Target, a bacterial DUF1643 domain-containing protein: MKPQPHIGRQVSHFHQVNIDGIEAVFSDDMKYRYRLSIPFYDEPSRTKTLSVILKNPSSADAMKADKTVQNVEKVVYKAFSDVGKIEVLNLFALRGTYPKDVMEAYMAGIDIIGKENDSAFTWALMQSDYVVIAWGGASPIRNSLYDLRVDKVLTMINVPDFSGKVYRKIEKGSDKYPFHACYWPDNTDFNVC

Starting minibinder: MSERIEKAKELLKKLIREFRKNGNKDKEEIAKEILKIVETGDVKSEKNQEEIQELFSKLFNDQEDEFIEKLLIQLMRELRKIWREIEAERR

Structure prediction before any mutation:
Amino acid sequence: MKPQPHIGRQVSHFHQVNIDGIEAVFSDDMKYRYRLSIPFYDEPSRTKTLSVILKNPSSADAMKADKTVQNVEKVVYKAFSDVGKIEVLNLFALRGTYPKDVMEAYMAGIDIIGKENDSAFTWALMQSDYVVIAWGGASPIRNSLYDLRVDKVLTMINVPDFSGKVYRKIEKGSDKYPFHACYWPDNTDFNVC
Amino acid sequence: MSERIEKAKELLKKLIREFRKNGNKDKEEIAKEILKIVETGDVKSEKNQEEIQELFSKLFNDQEDEFIEKLLIQLMRELRKIWREIEAERR
């Protein structure tokens, strides 16, 4: 019996998303999704860009969201009235059906981060006004491996340079990792890091 | 503004030296191309900002040298500050 936080299903992108403007950046072999650029429809007040950093990609692409990406779209649209575009990034860019498949790939010697993932981070972060970290806890990925990647990413976002502009939802009972975006409630209040 | 531009130039010159030392000619040339854009002072152009963004991401690709990585992160910081100051001036 296996519960799937991602069951391979795709859902519609949030209705405020301008689907025609979505850009999805994959590796040539399609095994990695490095960046998903998601514009909302034009509004004069929505001139800012927000990067959201998740754990790993599931089924979303330019045509369809998955549950996590749809939740990100809805919650960010509501919580950040000046944001017109979301850049979706991942700690580990290797696409997987289940999170455990990523750890199995690592044990088999496969690169789970992706050779162009850090490039995608720098590209998105250079033009972002806000950063939301939302990668959740390490399980089923080994803590030491996870923490090494998290430390690298935290260095890249340069928290002092984003002073007062890095946000997260805090998981009850734990403050080591930000709350995973798939669990964000509709009226999420973000905490400044 | 001019102080941040000078810092960005300094970091780019350090990067060029490091890539040359390591024999990484492709990244050396990319860093030189970014430096040229910064030196001409046309960092206000949206097209040049996009070009710098694309070129910079290539420098970070497959990067394993810790010292070079620190220089790249510092450069990213300075470029972002320059663009924030330009954006604030437009408003």

All structures and effects described here were predicted by computation, and none was measured.

## Round 1: N61L and R80F

Together, N61L and R80F were predicted to impair binding, so the starting design remained the incumbent. The binder's N61 had hydrogen-bonded to target S119, while R80 had bonded to the backbone of target L125 and S128 and formed a salt bridge with D161. Leucine and phenylalanine side chains cannot make such bonds, a possible cause, but the variant could not be placed reliably on the target.

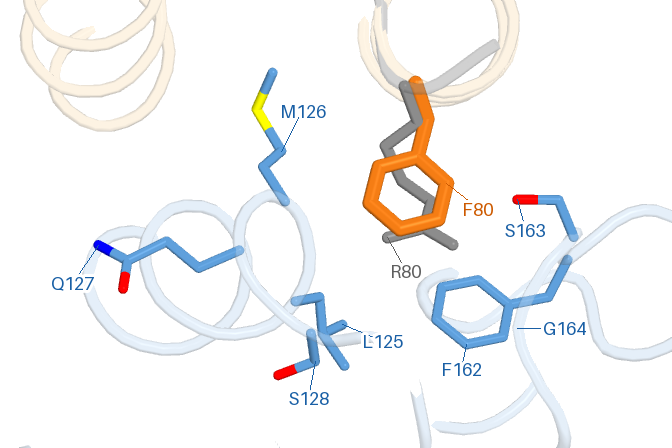
R80F near target L125, M126, S128 and F162, with the old side chain gray, the new one orange and target residues blue. In every panel, a dashed line is a polar contact in that particular model; only those that persist from model to model count as bonds in the text.

## Round 2: E69W

E69W was predicted to improve binding greatly and became the incumbent. The glutamate, on binder helix 4, had formed a salt bridge with target K152. Tryptophan instead lay against target D118, K152 and M156 and hydrogen-bonded to T155. Covering this patch with a broad ring was probably worth more than an exposed charge pair.

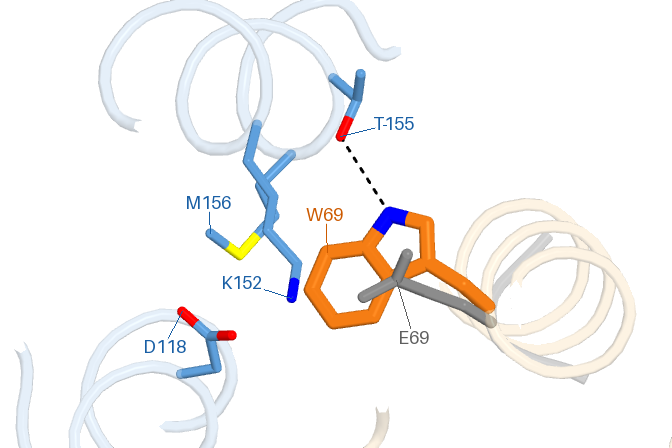
E69W beside target D118, K152, T155 and M156.

## Round 3: F60L and W69N

A large loss of predicted binding followed F60L and W69N, and both were discarded. The binder shifted, with L60 on helix 3 leaving target D118 for W123 and N69 trading the tryptophan's contacts for a hydrogen bond to target T122. Removing two aromatic rings plausibly loosened the fit, though their effects could not be separated.

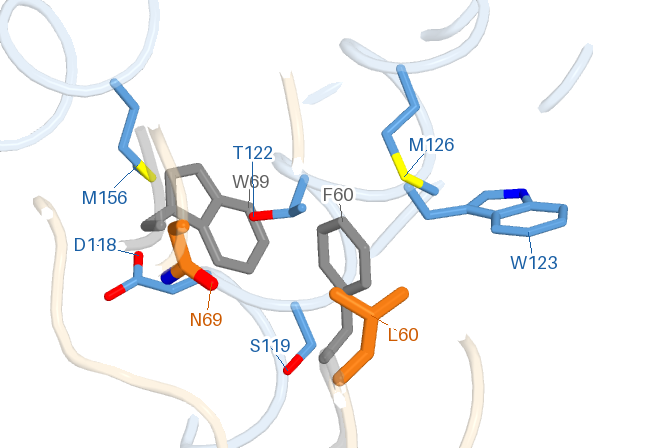
F60L and W69N near target D118, T122, W123 and M156, with the old binder overlaid on the new pose.

## Round 4: S57M and K81E

The pair S57M and K81E was predicted to destabilize the complex severely and was dropped. Methionine kept the serine's contacts with target S119 and W123, and position 81 only grazed target D161 with either charge. Elsewhere, hydrogen bonds from binder E54 to target W123 and from binder W69 to target T155 disappeared.

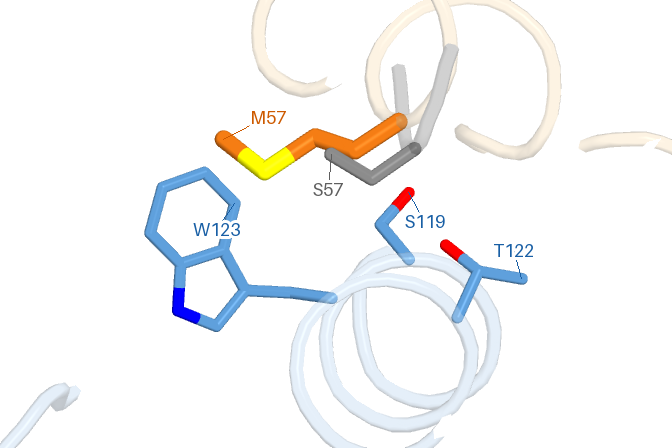
S57M beside target S119, T122 and W123.

## Round 5: S57M

On its own, S57M was also predicted to impair binding severely, leaving the incumbent in place. The same hydrogen bonds from binder E54 and W69 vanished, so K81E was not needed for the damage. Methionine's own contacts matched those of serine, but its extra bulk may have disturbed how helix 3 sat on the target.

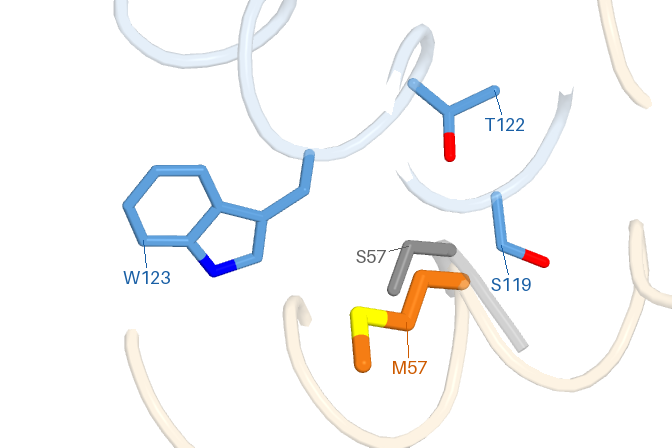
S57M alone, with target S119, T122 and W123.

## Round 6: Q53I and M76K

Q53I with M76K was predicted to stabilize the complex, and both were carried forward. On helix 3, isoleucine gave up a hydrogen bond to the backbone of target W123 but kept contact with W123 and M126, which suit a nonpolar partner. On helix 4, methionine had touched target T122 and L125; lysine lay along T122 and M126 and hydrogen-bonded to the M156 backbone. Either substitution could have supplied the gain.

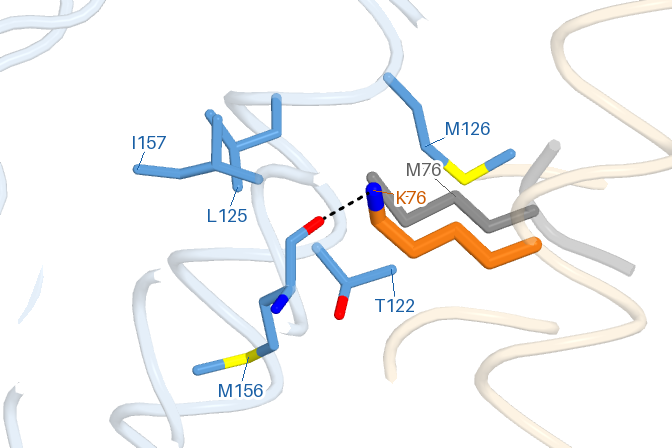
M76K among target T122, L125, M126 and M156.

## Round 7: R77E and R80E

Predicted binding weakened with R77E and R80E, and neither was kept. Binder R77 had hydrogen-bonded to target N158 and the T155 backbone, and R80 to the backbone of target L125, S128 and D161. Glutamate cannot donate to backbone carbonyls, and these bonds were lost, although E80 gained one to target N158. Added negative charge near target D161 may also have hurt.

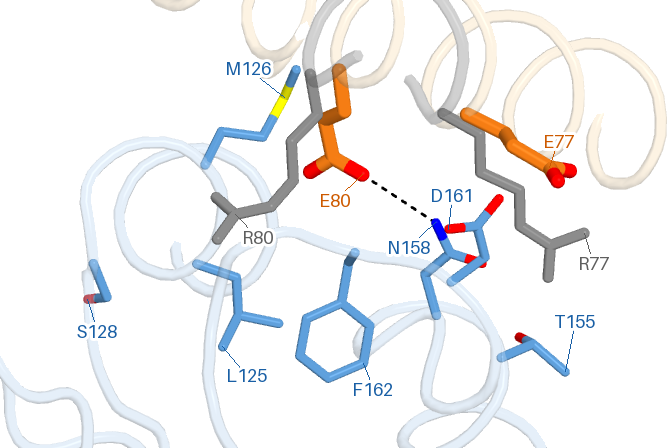
R77E and R80E near target L125, S128, T155, N158 and D161.

## Round 8: W69F

W69F left predicted binding essentially unchanged, and the incumbent kept its tryptophan. Phenylalanine still rested on target K152 and M156, while exchanging D118 for T155. This suggested that an aromatic face mattered more than the particular ring.

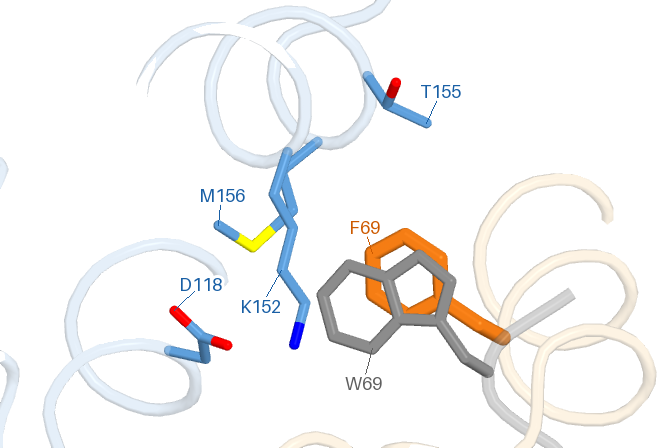
W69F against target D118, K152, T155 and M156.

## Round 9: W69E and K76Y

Combining W69E with K76Y was predicted to destabilize the complex greatly, so the incumbent stood. Glutamate recovered the salt bridge with target K152, but lost M156 and brought a like charge close to D118. Tyrosine preserved the bond to the target's M156 backbone while losing T122. Given round 2, the missing ring at 69 probably explained much of the decline.

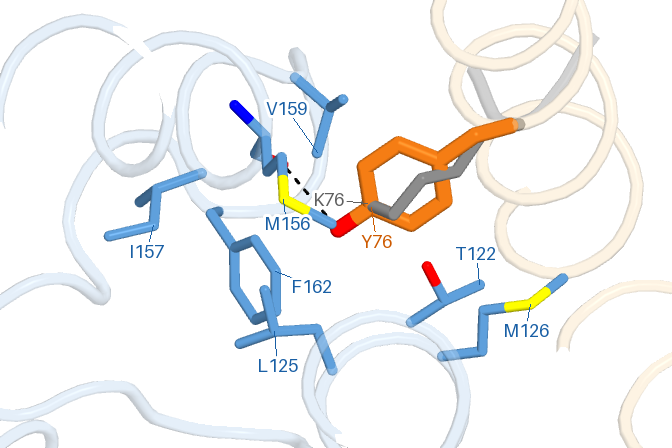
K76Y near target T122, M126 and M156.

## Round 10: N61I and R80N

N61I and R80N together were predicted to improve binding, giving a new incumbent. Isoleucine, in the binder loop after helix 3, touched target E116 just as asparagine had. N80 replaced the arginine's bonds to the backbone of target L125, S128 and D161 with a hydrogen bond to D161. The contacts did not explain the gain, but the arginine's network was evidently dispensable.

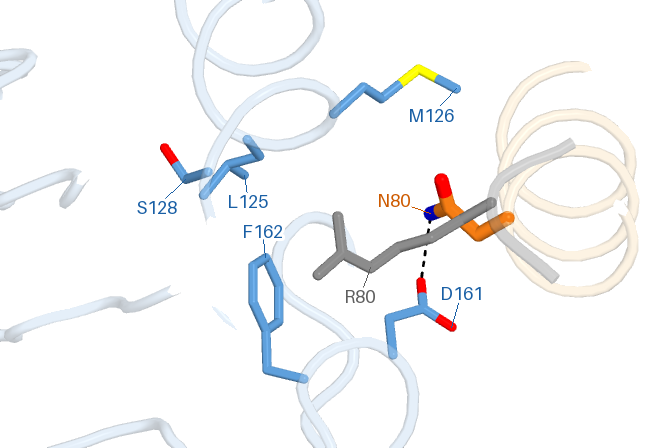
R80N near target L125, S128, D161 and F162.

## Round 11: K76R

Despite conserving charge, K76R was predicted to impair binding and was set aside. Arginine kept the bond to the target's M156 backbone but moved from T122 to L125, and neighboring binder R77 lost its contacts with target T155 and N158. The broader guanidinium group may have fitted less well than lysine's compact amine.

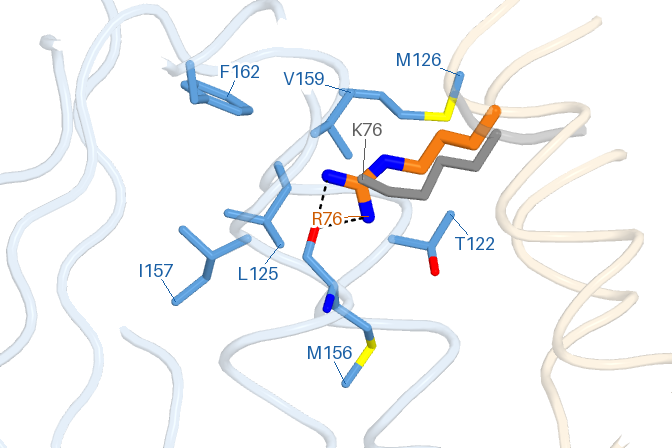
K76R among target T122, L125, M126 and M156.

## Round 12: E54D and R77K

E54D with R77K made little difference to the predicted stability of the complex, and the incumbent stayed. Aspartate retained the glutamate's hydrogen bond to target W123. Lysine still touched target N158 but lost the arginine's bond to the T155 backbone, which therefore appeared nonessential.

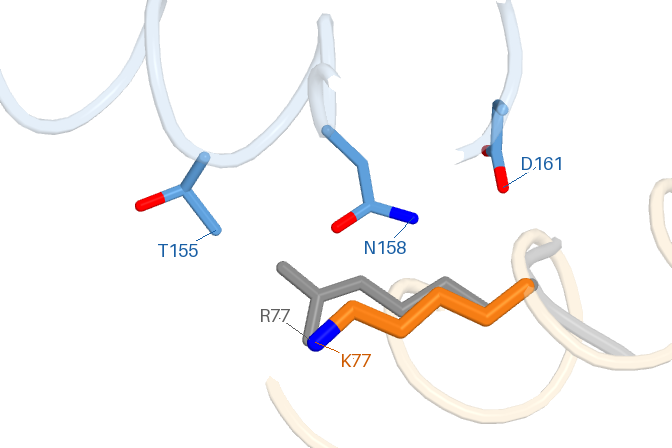
R77K beside target T155, N158 and D161.

## Round 13: E54D

Alone, E54D was likewise predicted to leave binding about the same, and it was not adopted. The shorter acid still reached target W123, suggesting that either carboxylate could accept a hydrogen bond from the indole.

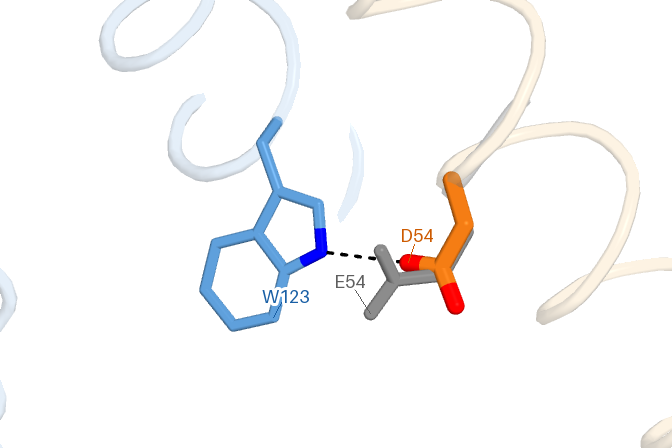
E54D next to target W123.

## Round 14: F60S

F60S was predicted to impair binding drastically and was rejected. The phenylalanine had covered target D118, S119 and T122, and with serine there the binder had no dependable modelled position. The ring probably anchored helix 3 in a way that a small polar side chain could not.

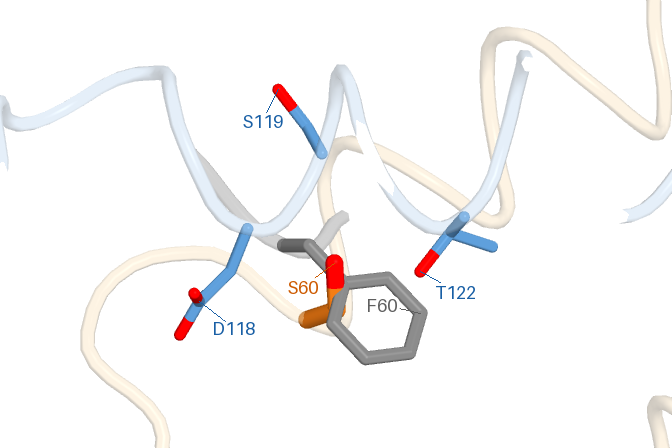
F60S near target D118, S119 and T122.

## Round 15: I61N and K76Y

The complex was predicted to be less stable with I61N and K76Y, so the incumbent was retained. Asparagine added a hydrogen bond to target S119, and tyrosine kept the lysine's contacts while also reaching target V159 and P160. However, binder F56 and S57 lost target T122, and binder I73 lost target M156. The ring may have gained contacts at its neighbors' expense, though neither substitution was isolated.

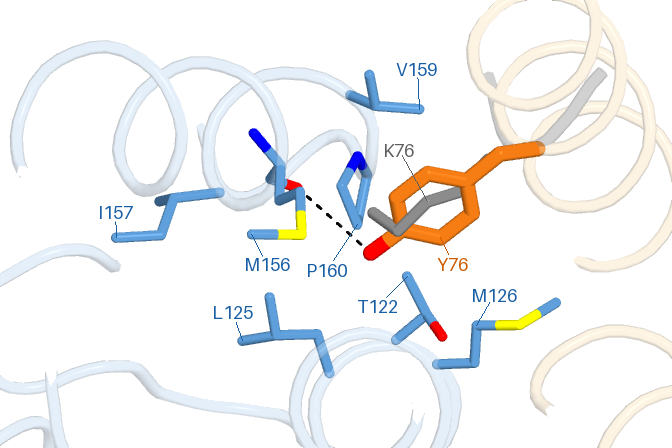
K76Y with target T122, M126, M156, V159 and P160.

## Round 16: S57Y and D62Q

S57Y plus D62Q was predicted to destabilize the complex greatly, and both were abandoned. Binder S57 had sat against target T122 and W123, and loop residue D62 had formed a backbone-to-backbone hydrogen bond with target K115. The variant's placement was too uncertain to assign new contacts. Crowding by tyrosine would fit the methionine result, but D62Q may have contributed.

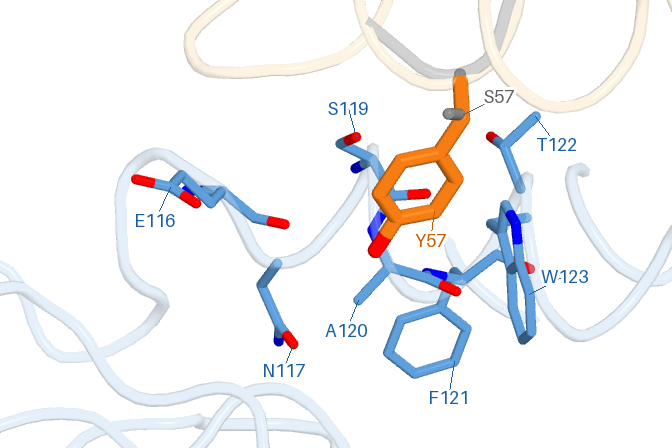
S57Y near target S119, T122 and W123, with the variant overlaid on the earlier design's pose.

## Round 17: L79N

Predicted binding fell sharply with L79N, which was not kept. The leucine, on helix 4, had rested against target M126, and the variant yielded no trustworthy arrangement of the two chains. A polar amide probably suited this hydrophobic contact poorly, and may also have weakened the binder's helix.

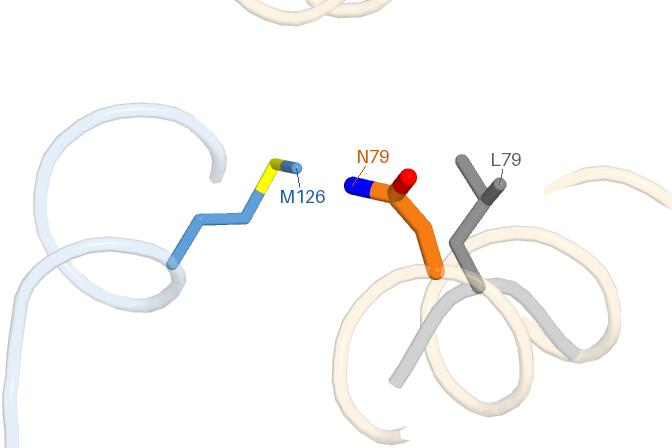
L79N beside target M126.

## Round 18: S57A

S57A was predicted to have little effect on binding, and the incumbent was unchanged. Alanine preserved the contacts with target T122 and W123, as well as the hydrogen bond to S119, which came from the binder's backbone. Small size, rather than the hydroxyl, seemed to be what this position required.

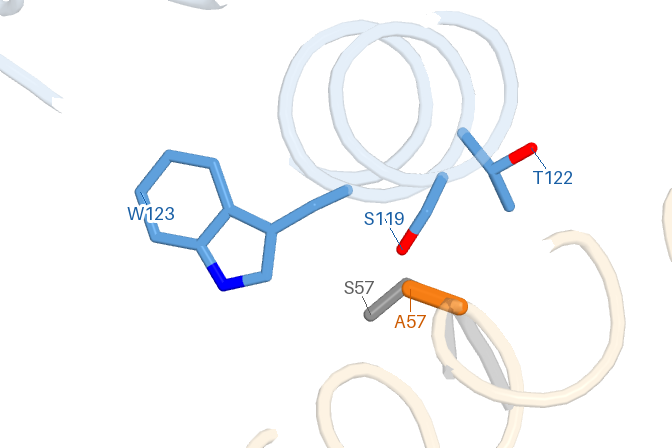
S57A against target S119, T122 and W123.

## The final design

The best design overall emerged in round 10 and carried Q53I, N61I, E69W, M76K and R80N. Its interface was modelled with confidence, and it was predicted to bind far better than the start.

Final sequence: MSERIEKAKELLKKLIREFRKNGNKDKEEIAKEILKIVETGDVKSEKNQEEIIELFSKLFIDQEDEFIWKLLIQLKRELNKIWREIEAERR

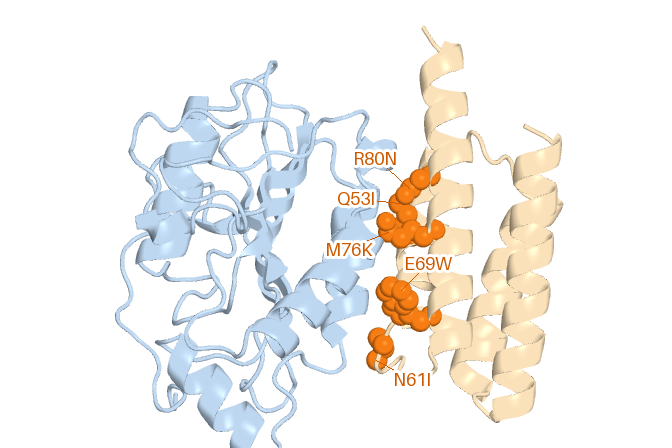
The whole final complex, with the target pale blue, the binder pale orange and side chains that differ from the start as orange spheres.

The predictions favored nonpolar cover for target T122, W123 and M126, supplied by binder I53, F56, L79 and W83, with F60 extending it to target D118 and S119. They also favored an aromatic ring at binder 69 against target K152 and T155, a small serine or alanine at 57, and lysine at 76 reaching the target's M156 backbone. Either acid served at 54, and either arginine or lysine at 77. I53, I61 and N80 were favored only as members of pairs.

The predictions argued against bulk at binder 57, small polar replacements for F60 or L79, glutamate at 69, arginine at 76, and paired acids at 77 and 80. Tyrosine at 76 fared poorly in both combinations tried. Overall, this target appeared to reward side chains that fitted its surface without displacing their neighbors, more than it rewarded extra polar bonds.